Engineer: This nanobody covers a surface of strands and loops, edged by helix, on a DUF1963 domain-containing protein from Bradyrhizobium.

The target sequence is MTPLMERLLERLQTGWRPKADEIDMRFPQRAMARWEFWPSRHASRPHMLIAGWPVDDDGAWPQFTEQVLWIDEDLEWALCEDGFWWL

The starting binder is EVQLVESGGGLVQAGDSLRLSCTASGRTFSILPLAWFRQAPGKEREFVSVIQGALGSTDYADSVRGRFSISADSAKNTVYLQMNSLKPEDTAVYYCAVSNILLLDGLTGPRSFRHWGQGTQVTVSS

The predicted pose of the binder on its target:
């Protein structure tokens, strides 16, 4: 986890929530449709992914996020190791 | 928003068992870590146990490991804390809490938890 991700997680802990124009430009921002949580239950590193279709992706197979770090209480977005995902 | 209600506290004797329940609401219950903390009079709130049921992960404070067991019933949106071999030192108000952080490793500080129940009193007499 990068120092930038650590600072973002700390800010979220204070009660701050992102608006689209408040996201650090160094984070990739993407949106995902038809998504679901995908638990990865490896014995040494259990973690959560999100599987689905990035918006404007008409491919035949779903894509996976990297590990989910923080999930919005209303399921409108998630912070993952590969960036910010609007859900 | 997540709402949490604890129940099951009471007065028991040393050596007894007690089971606490935490019933949660909200759309993210089954995917968020849920923890028990406790606060004895004059002390800081301390970590007891945490579960992330979707990942099959649990952890315990050293002071309760082997005596307490955390489990979940996702059909009832309820997490249980089974407390065996209770000691007077276990006397505290017990709180359940939920975190938006999905990294279970090191998730033991109360600052990592944003939603808290109102607590249930456990008193263990000698």
């Amino acid at each position: 986890m990068t120092p930038l991700m650590e600072r973002l997680l700390e800010r979220l802990q204070t009660g701050w929530r992102p608006k689209a124009d408040e996201i650090d430009m160094r984070f990739p921002q993407r949106a995902m449709a038809r998504w679901e949580f995908w638990p990865s239950r490896h014995a040494s590193r259990p973690h959560m992914l999100i599987a689905g279709w990035p918006v404007d992706d008409d491919g035949a197979w779903p894509q996976f996020t990297e590990q989910v770090l923080w999930i919005d209480e209303d399921l409108e977005w998630a912070l993952c190791e590969d960036g910010f995902w609007w859900l | 928003e997540v709402q949490l209600v604890e129940s099951g506290g009471g007065l028991v004797q040393a050596g007894d068992s007690l089971r606490l329940s935490c019933t949660a609401s909200g759309r993210t219950f089954s995917i968020l870590p849920l923890a028990w903390f406790r606060q004895a009079p004059g002390k800081e709130r301390e970590f007891v146990s945490v579960i992330q049921g979707a990942l099959g992960s649990t952890d315990y404070a050293d002071s309760v490991r082997g005596r307490f067991s955390i489990s979940a019933d996702s059909a009832k949106n309820t997490v249980y804390l089974q407390m065996n071999s209770l000691k007077p030192e276990d006397t505290a108000v017990y709180y359940c809490a939920v975190s938006n952080i999905l990294l279970l490793d090191g998730l033991t500080g109360p600052r990592s938890f944003r939603h808290w129940g109102q607590g249930t009193q456990v008193t263990v007499s000698s």

Analyst: All structures and binding effects here are computed, not measured. Numbering runs sequentially along each chain. Substitutions are in the binder, and the residues they touch are the target's. Each mutant is compared with the template, the best design so far.

Engineer: In CDR3, Leu103 touches Gln67 and Leu69, while Arg114 sits near the target's Arg17. If we make Leu103Val/Arg114Gln, do we lose affinity?

Analyst: No, we gain predicted affinity, and this becomes the template. Val103 keeps Leu69, and Gln114 rests against Trp70. Removing repulsion between the arginines plausibly helps, though neither substitution is isolated.

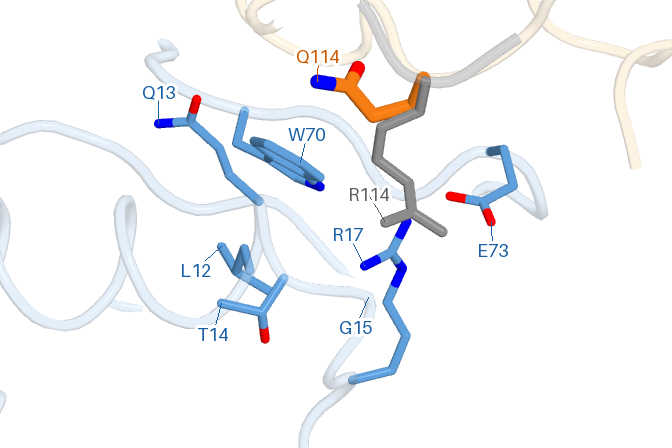
Arg114Gln near Arg17 and Trp70, with the old side chain gray, the new one orange and target residues blue. These views use one predicted model apiece and draw its polar contacts as dashes; some don't hold up in repeat predictions, and the text doesn't count them.

Engineer: Thr28 in CDR1 touches Glu73 and Leu75. Leu102 meets Met48, Val68 and Ile71, and pairs its backbone with Leu69. Does Thr28Tyr/Leu102Phe outperform the template?

Analyst: It underperforms in the prediction. Tyr28 keeps only Leu75, and Phe102 gains no partners. Either ring may be too bulky.

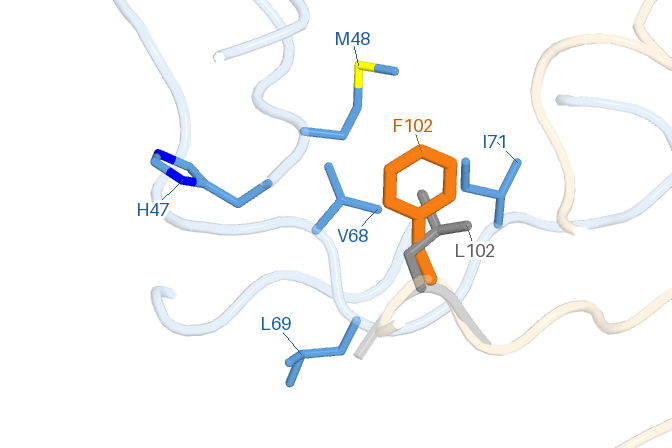
Leu102Phe among Met48, Val68 and Ile71.

Engineer: Ser57 in CDR2 grazes Pro46. Asn100 touches Trp70 and hydrogen-bonds to Glu73 and the Ile71 backbone. Does Ser57Gly/Asn100Pro retain less affinity?

Analyst: Yes, far less is predicted, and no reliable pose emerges. Proline lacks an amide hydrogen, so it probably disrupts backbone pairing with Ile71, although glycine could contribute.

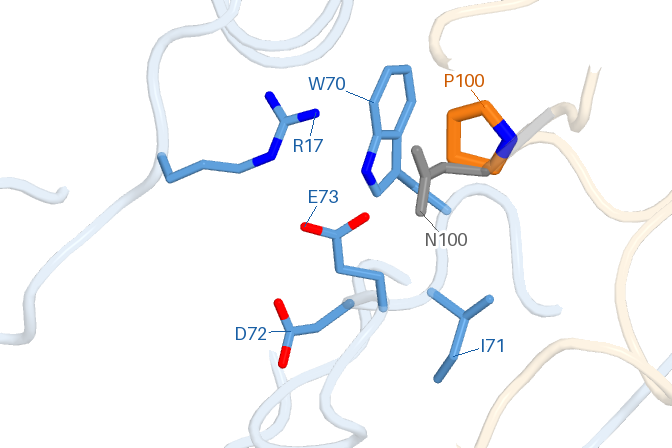
Asn100Pro beside Trp70, Ile71 and Glu73.

Engineer: Ile101 lies against Gln13 and Trp70. Does Ile101Leu cost affinity?

Analyst: No, modelled affinity rises, so it enters the template. Leu101 keeps Trp70 and leaves Gln13. Its different branching may fit the tryptophan better, but the contacts don't explain the gain.

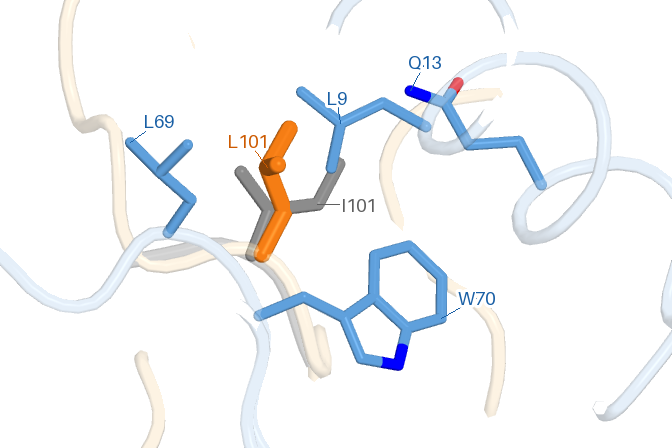
Ile101Leu near Leu9, Gln13 and Trp70.

Engineer: Asn100 and Leu102 grip the strand from Leu69 to Ile71. Is Asn100Met/Leu102Phe an improvement?

Analyst: No, its computed binding is weaker. Both backbone pairings survive, but Met100 gives up asparagine's side-chain hydrogen bonds, and CDR1 loses contacts with Glu73 and Leu75. Phe102 appears in two weaker mutants, suggesting a poor fit without proving it.

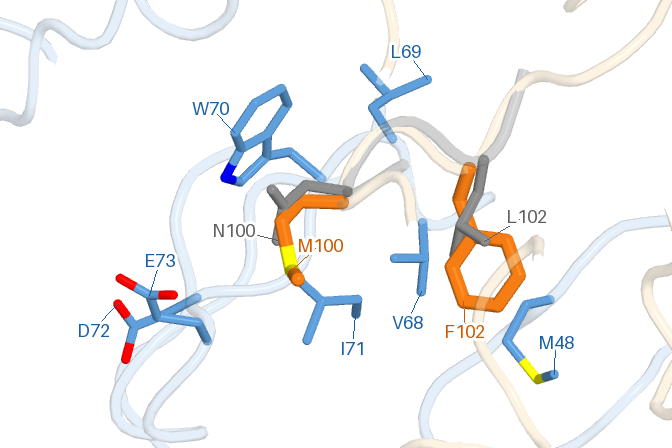
Asn100Met/Leu102Phe along Leu69, Trp70 and Ile71.

Engineer: Thr28 borders Glu73 and Leu75. Does Thr28Leu bind less tightly?

Analyst: No, predicted affinity is about the same, and the template stays. Leu28 also reaches Phe37 and Ile71, so extra hydrophobic contact need not bring a gain.

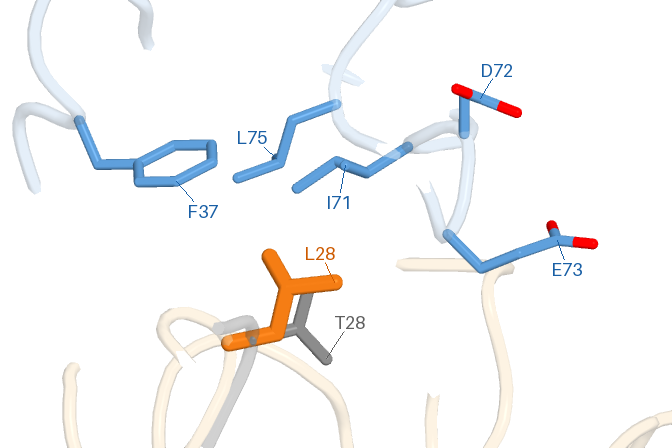
Thr28Leu among Phe37, Ile71, Glu73 and Leu75.

Engineer: Arg27 touches Leu75, and Ile31 meets Phe37 and Met48. With Arg27Met/Ile31Leu, do we lose affinity?

Analyst: Yes, predicted affinity falls. Met27 shifts to Glu73, Leu31 loses Met48, and the binder's Thr28 loses both partners. CDR1 seems less well seated.

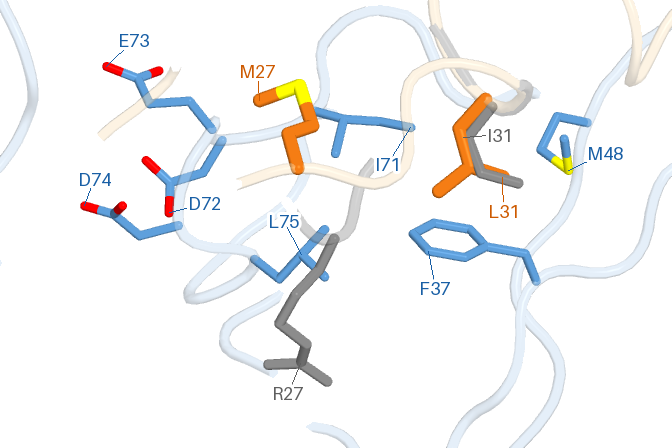
Arg27Met/Ile31Leu near Phe37, Met48, Glu73 and Leu75.

Engineer: Ile31 covers Phe37 and Met48, and Leu101 covers Trp70. Does Ile31Leu/Leu101Arg beat the template?

Analyst: No, it is predicted to trail. Both positions keep their partners, though the binder's Leu55 loses Pro39. Altered branching at 31 or a charge in hydrophobic surroundings at 101 could be responsible.

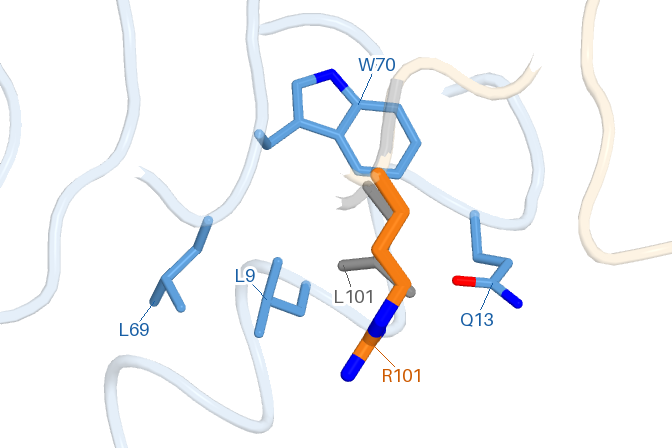
Leu101Arg near Leu9, Gln13 and Trp70.

Engineer: Leu55 nestles against Pro39, Pro46 and His47, and Ile31 against Phe37 and Met48. Does Ile31Leu/Leu55Gln retain less affinity?

Analyst: Yes, less in the model. Leu31 keeps its partners, but Gln55 only brushes Ser40 and Ala43, and the binder's Ala54 loses its backbone hydrogen bond to Arg41. A polar amide probably suits the proline-lined patch poorly.

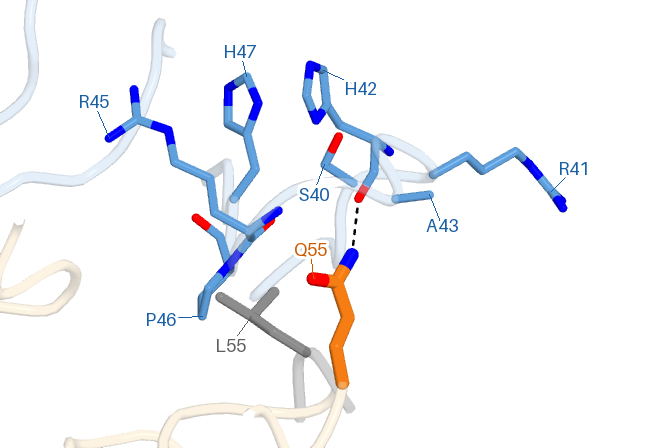
Leu55Gln near Ser40, Ala43 and Pro46.

Engineer: Thr28 touches Glu73 and Leu75, while Ser30 has no stable partner. Does Thr28Leu/Ser30Asn sacrifice affinity?

Analyst: No, computed affinity holds about level, leaving the template unchanged. Leu28 trades Glu73 for Phe37 and Ile71. Asn30 finds no partner either, which may explain its apparent indifference.

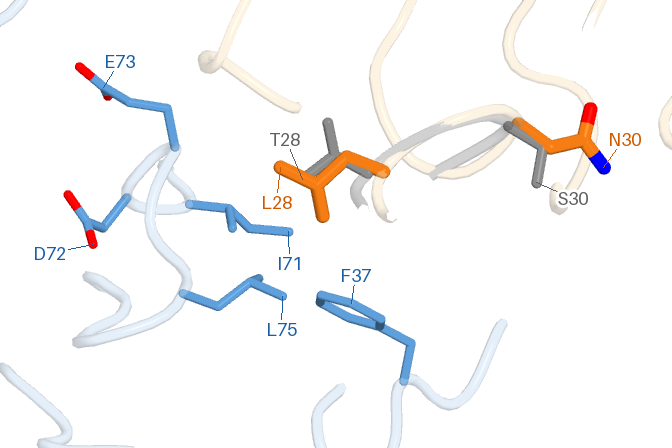
Thr28Leu/Ser30Asn near Phe37, Ile71 and Leu75.

Engineer: Ser57 skims Pro46, and Gln114 leans on Trp70. Does Ser57Leu/Gln114Asp outperform the template?

Analyst: It is predicted to underperform. Leu57 engages Pro46 and Asp114 keeps Trp70, but the binder's Thr28, Asn100 and His115 all lose interactions with Glu73. Perhaps an added acid is unwelcome near that glutamate.

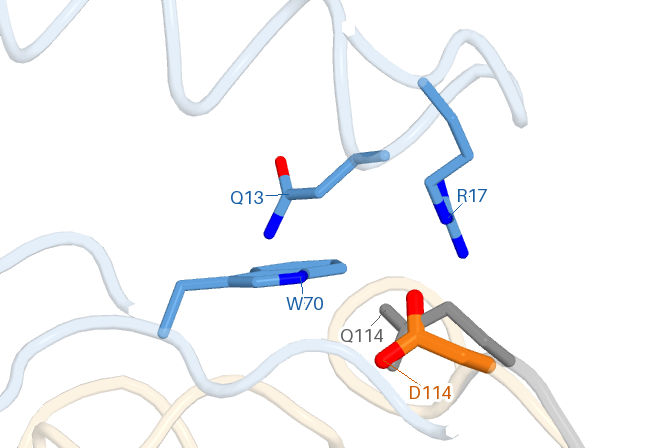
Gln114Asp near Gln13, Arg17 and Trp70.

Engineer: Thr28 touches Glu73 and Leu75, Gly56 has no lasting contact, and Asn100 hydrogen-bonds to Ile71 and Glu73. Does Thr28Leu/Gly56Asp/Asn100Met hold less affinity?

Analyst: No, it holds more in the prediction and becomes the template. Leu28 meets Phe37 and Leu75, Asp56 forms a salt bridge with Arg41, and Met100 lies against Trp70 and Glu73 while still pairing with Ile71. The binder's Ser112 and His115 gain hydrogen bonds to Gln13 and Glu73, respectively. The salt bridge is an attractive explanation, but no variant isolates it.

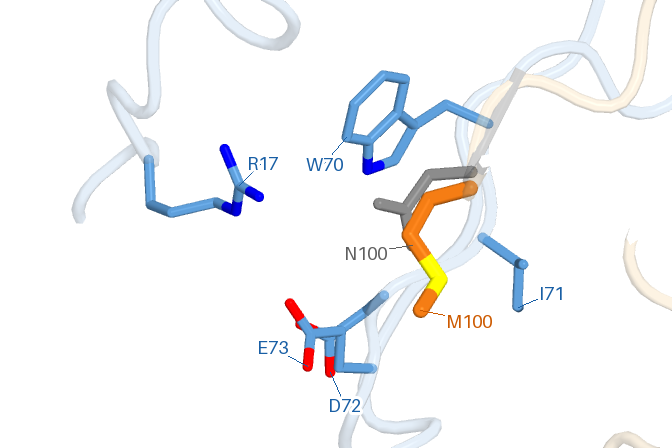
Asn100Met beside Trp70, Ile71 and Glu73.

Engineer: Ile31 still touches Phe37 and Met48. If we make Ile31Thr, does affinity drop?

Analyst: Yes, predicted affinity falls sharply. Thr31 keeps both partners, but is smaller and brings a hydroxyl to a nonpolar patch. Since leucine also appears only in weaker mutants, isoleucine's shape probably matters alongside its hydrophobicity.

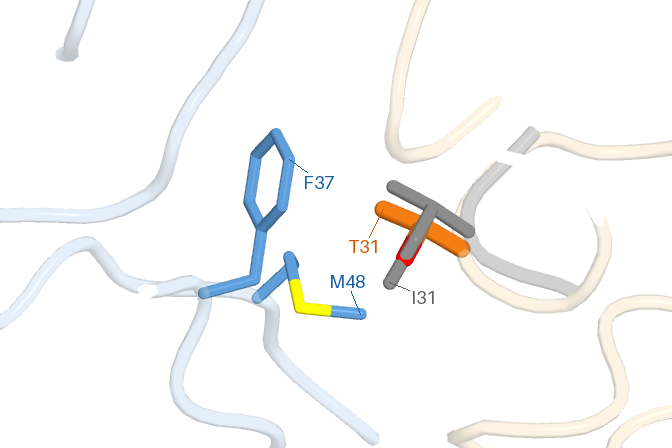
Ile31Thr against Phe37 and Met48.

Engineer: Leu55 now contacts Pro39, Pro46, His47 and Met48, and Gln114 contacts Trp70. Is Leu55Lys/Gln114Glu the stronger binder?

Analyst: No, it is modelled as far weaker. Glu114 keeps Trp70, but Lys55 merely grazes Pro46, and the binder's Ala54 loses Arg41. Lysine likely forfeits hydrophobic burial and may be repelled by that arginine, though the glutamate could share the blame.

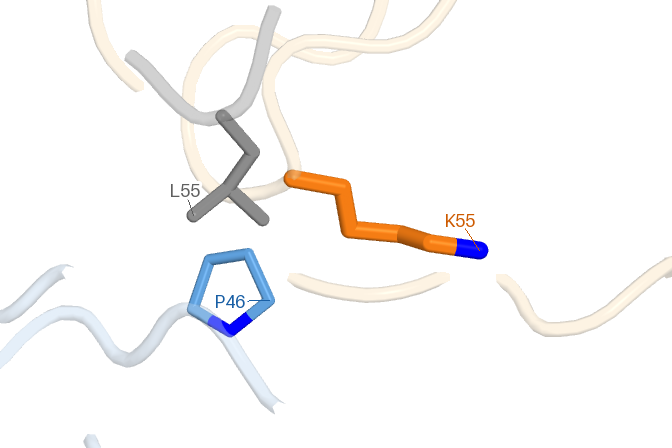
Leu55Lys near Pro46, with the old binder overlaid on the new pose.

Engineer: Gln114 rests on Trp70, and His115 hydrogen-bonds to Glu73. Does Gln114Tyr/His115Ile retain less affinity?

Analyst: Yes, much less is expected. Tyr114 adds Gln13, but Ile115 scarcely reaches Glu73. Isoleucine's side chain cannot donate a hydrogen bond, a plausible cause, although tyrosine's bulk may also matter.

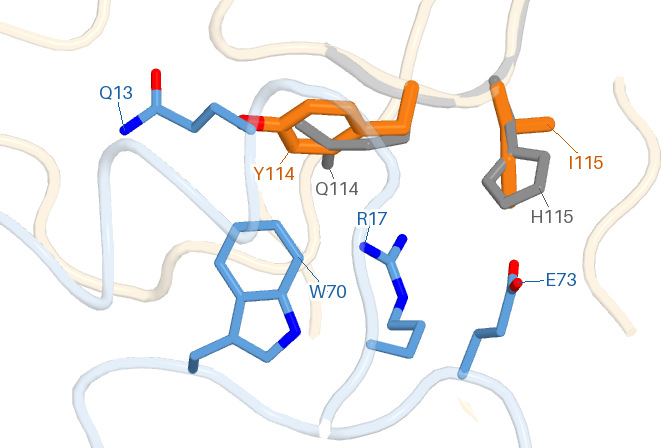
Gln114Tyr/His115Ile near Gln13, Trp70 and Glu73.

Engineer: Met100 and Gln114 touch Trp70, and Leu102 sits among Met48, Val68 and Ile71. Do we lose affinity with Met100Asp/Leu102Arg/Gln114Leu?

Analyst: Yes, the predicted loss is large, with no dependable pose. Arginine would push a charge into a hydrophobic cluster, and aspartate would approach the acidic Glu73. Either could unseat CDR3, and leucine's part is unresolved.

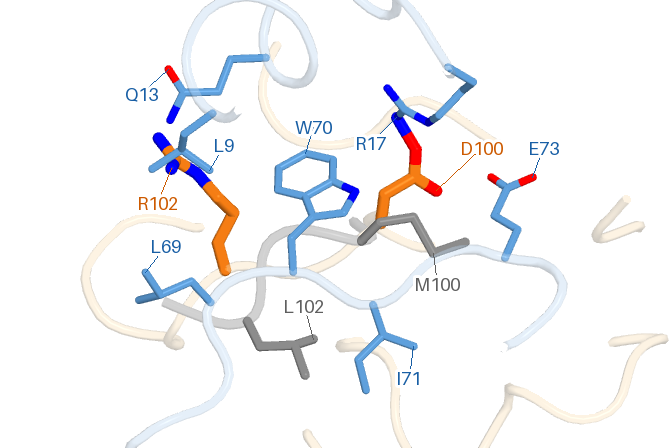
Met100Asp and Leu102Arg near Leu69, Trp70, Ile71 and Glu73.

Engineer: Ile31 meets Phe37 and Met48, the Ala54 backbone bonds to Arg41, and Ser112 bonds to Gln13. Does Ile31His/Ala54Leu/Ser112Gly outdo the template?

Analyst: No, its computed binding is weaker. Leu54 keeps its bond and adds Met48, but His31 only brushes Met48, and Gly112 loses Gln13. Those losses probably outweigh the addition.

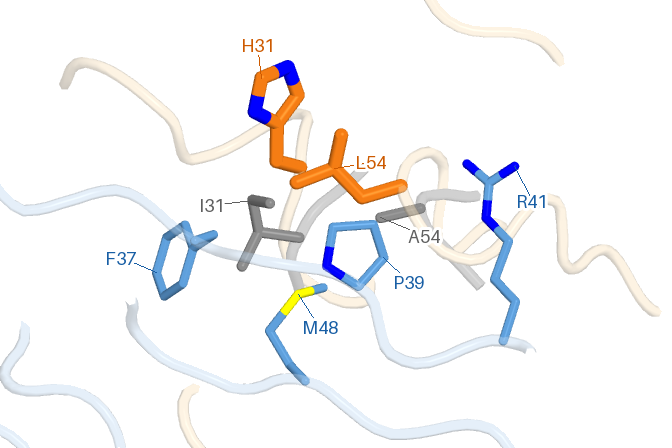
Ile31His and Ala54Leu near Phe37, Arg41 and Met48.

Engineer: Leu55 occupies the patch around Pro39 and Pro46, and Leu101 now touches Leu9 and Trp70. Does Leu55Tyr/Leu101Met keep less affinity?

Analyst: Yes, less is predicted. Tyr55 hydrogen-bonds to the His47 and Met48 backbones and contacts Arg41, but the binder's Asp56 loses its salt bridge. Met101 trades Leu9 for Gln13. The larger ring may crowd Arg41, offsetting its new bonds.

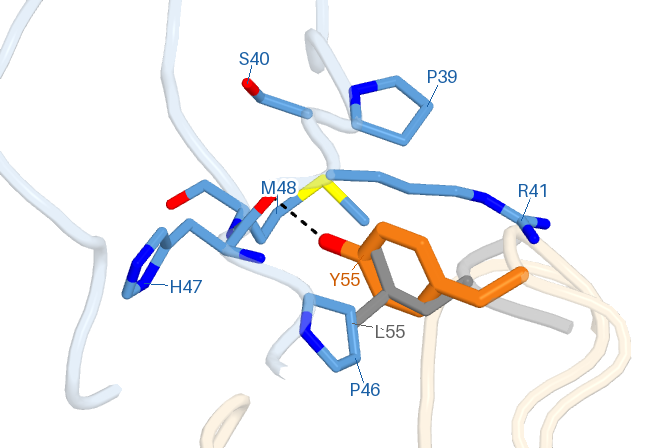
Leu55Tyr among Pro39, Arg41, His47 and Met48.

Engineer: From those same leucine contacts, does Leu55Gln/Leu101Val give up affinity?

Analyst: Yes, modelled affinity falls steeply. Gln55 keeps only Pro46, and the shorter Val101 exchanges Leu9 for Gln13 while keeping Trp70. Both plausibly bury less hydrophobic surface.

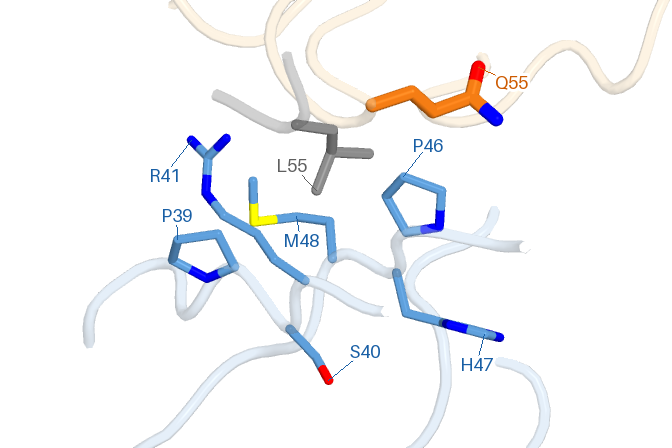
Leu55Gln near Pro39, Pro46, His47 and Met48.

Engineer: Which design comes out best overall?

Analyst: The one carrying Thr28Leu/Gly56Asp/Asn100Met/Ile101Leu/Leu103Val/Arg114Gln. It is predicted to bind far better than the start, with moderate confidence in the interface.

Its sequence is EVQLVESGGGLVQAGDSLRLSCTASGRLFSILPLAWFRQAPGKEREFVSVIQGALDSTDYADSVRGRFSISADSAKNTVYLQMNSLKPEDTAVYYCAVSMLLVLDGLTGPRSFQHWGQGTQVTVSS

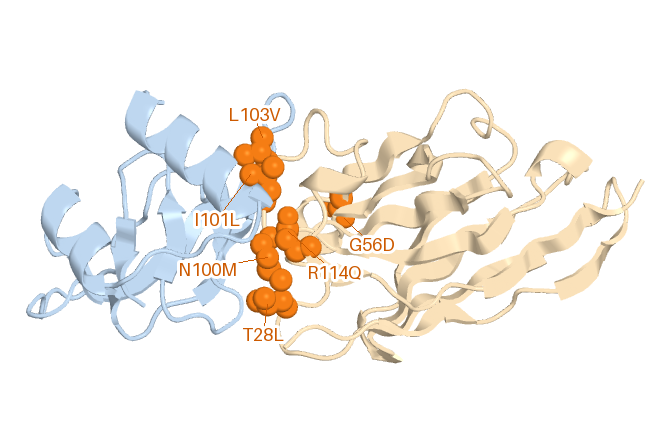
The final complex, with the target pale blue, the binder pale orange and side chains differing from the start as orange spheres.

Engineer: What does this target want from a binder?

Analyst: The predictions favor a CDR3 whose positions 100 and 102 pair their backbones with the target's Ile71 and Leu69. They favor aliphatic side chains on the hydrophobic patches: Ile31 against Phe37 and Met48, Leu55 between Pro39 and Pro46, Leu101 on Trp70, and Leu102 among Met48, Val68 and Ile71. Ile31 and Leu101 have the firmest support, from single substitutions, while position 28 accepts threonine or leucine.

Around that core, they favor an acid at 56 for Arg41, neutral glutamine at 114, and hydrogen-bonding side chains at 112 and 115 for Gln13 and Glu73, though this evidence comes from combined substitutions. They argue against proline at 100, polar or charged groups on the hydrophobic patches, aromatic rings at 55 or 102, and either charge at 114.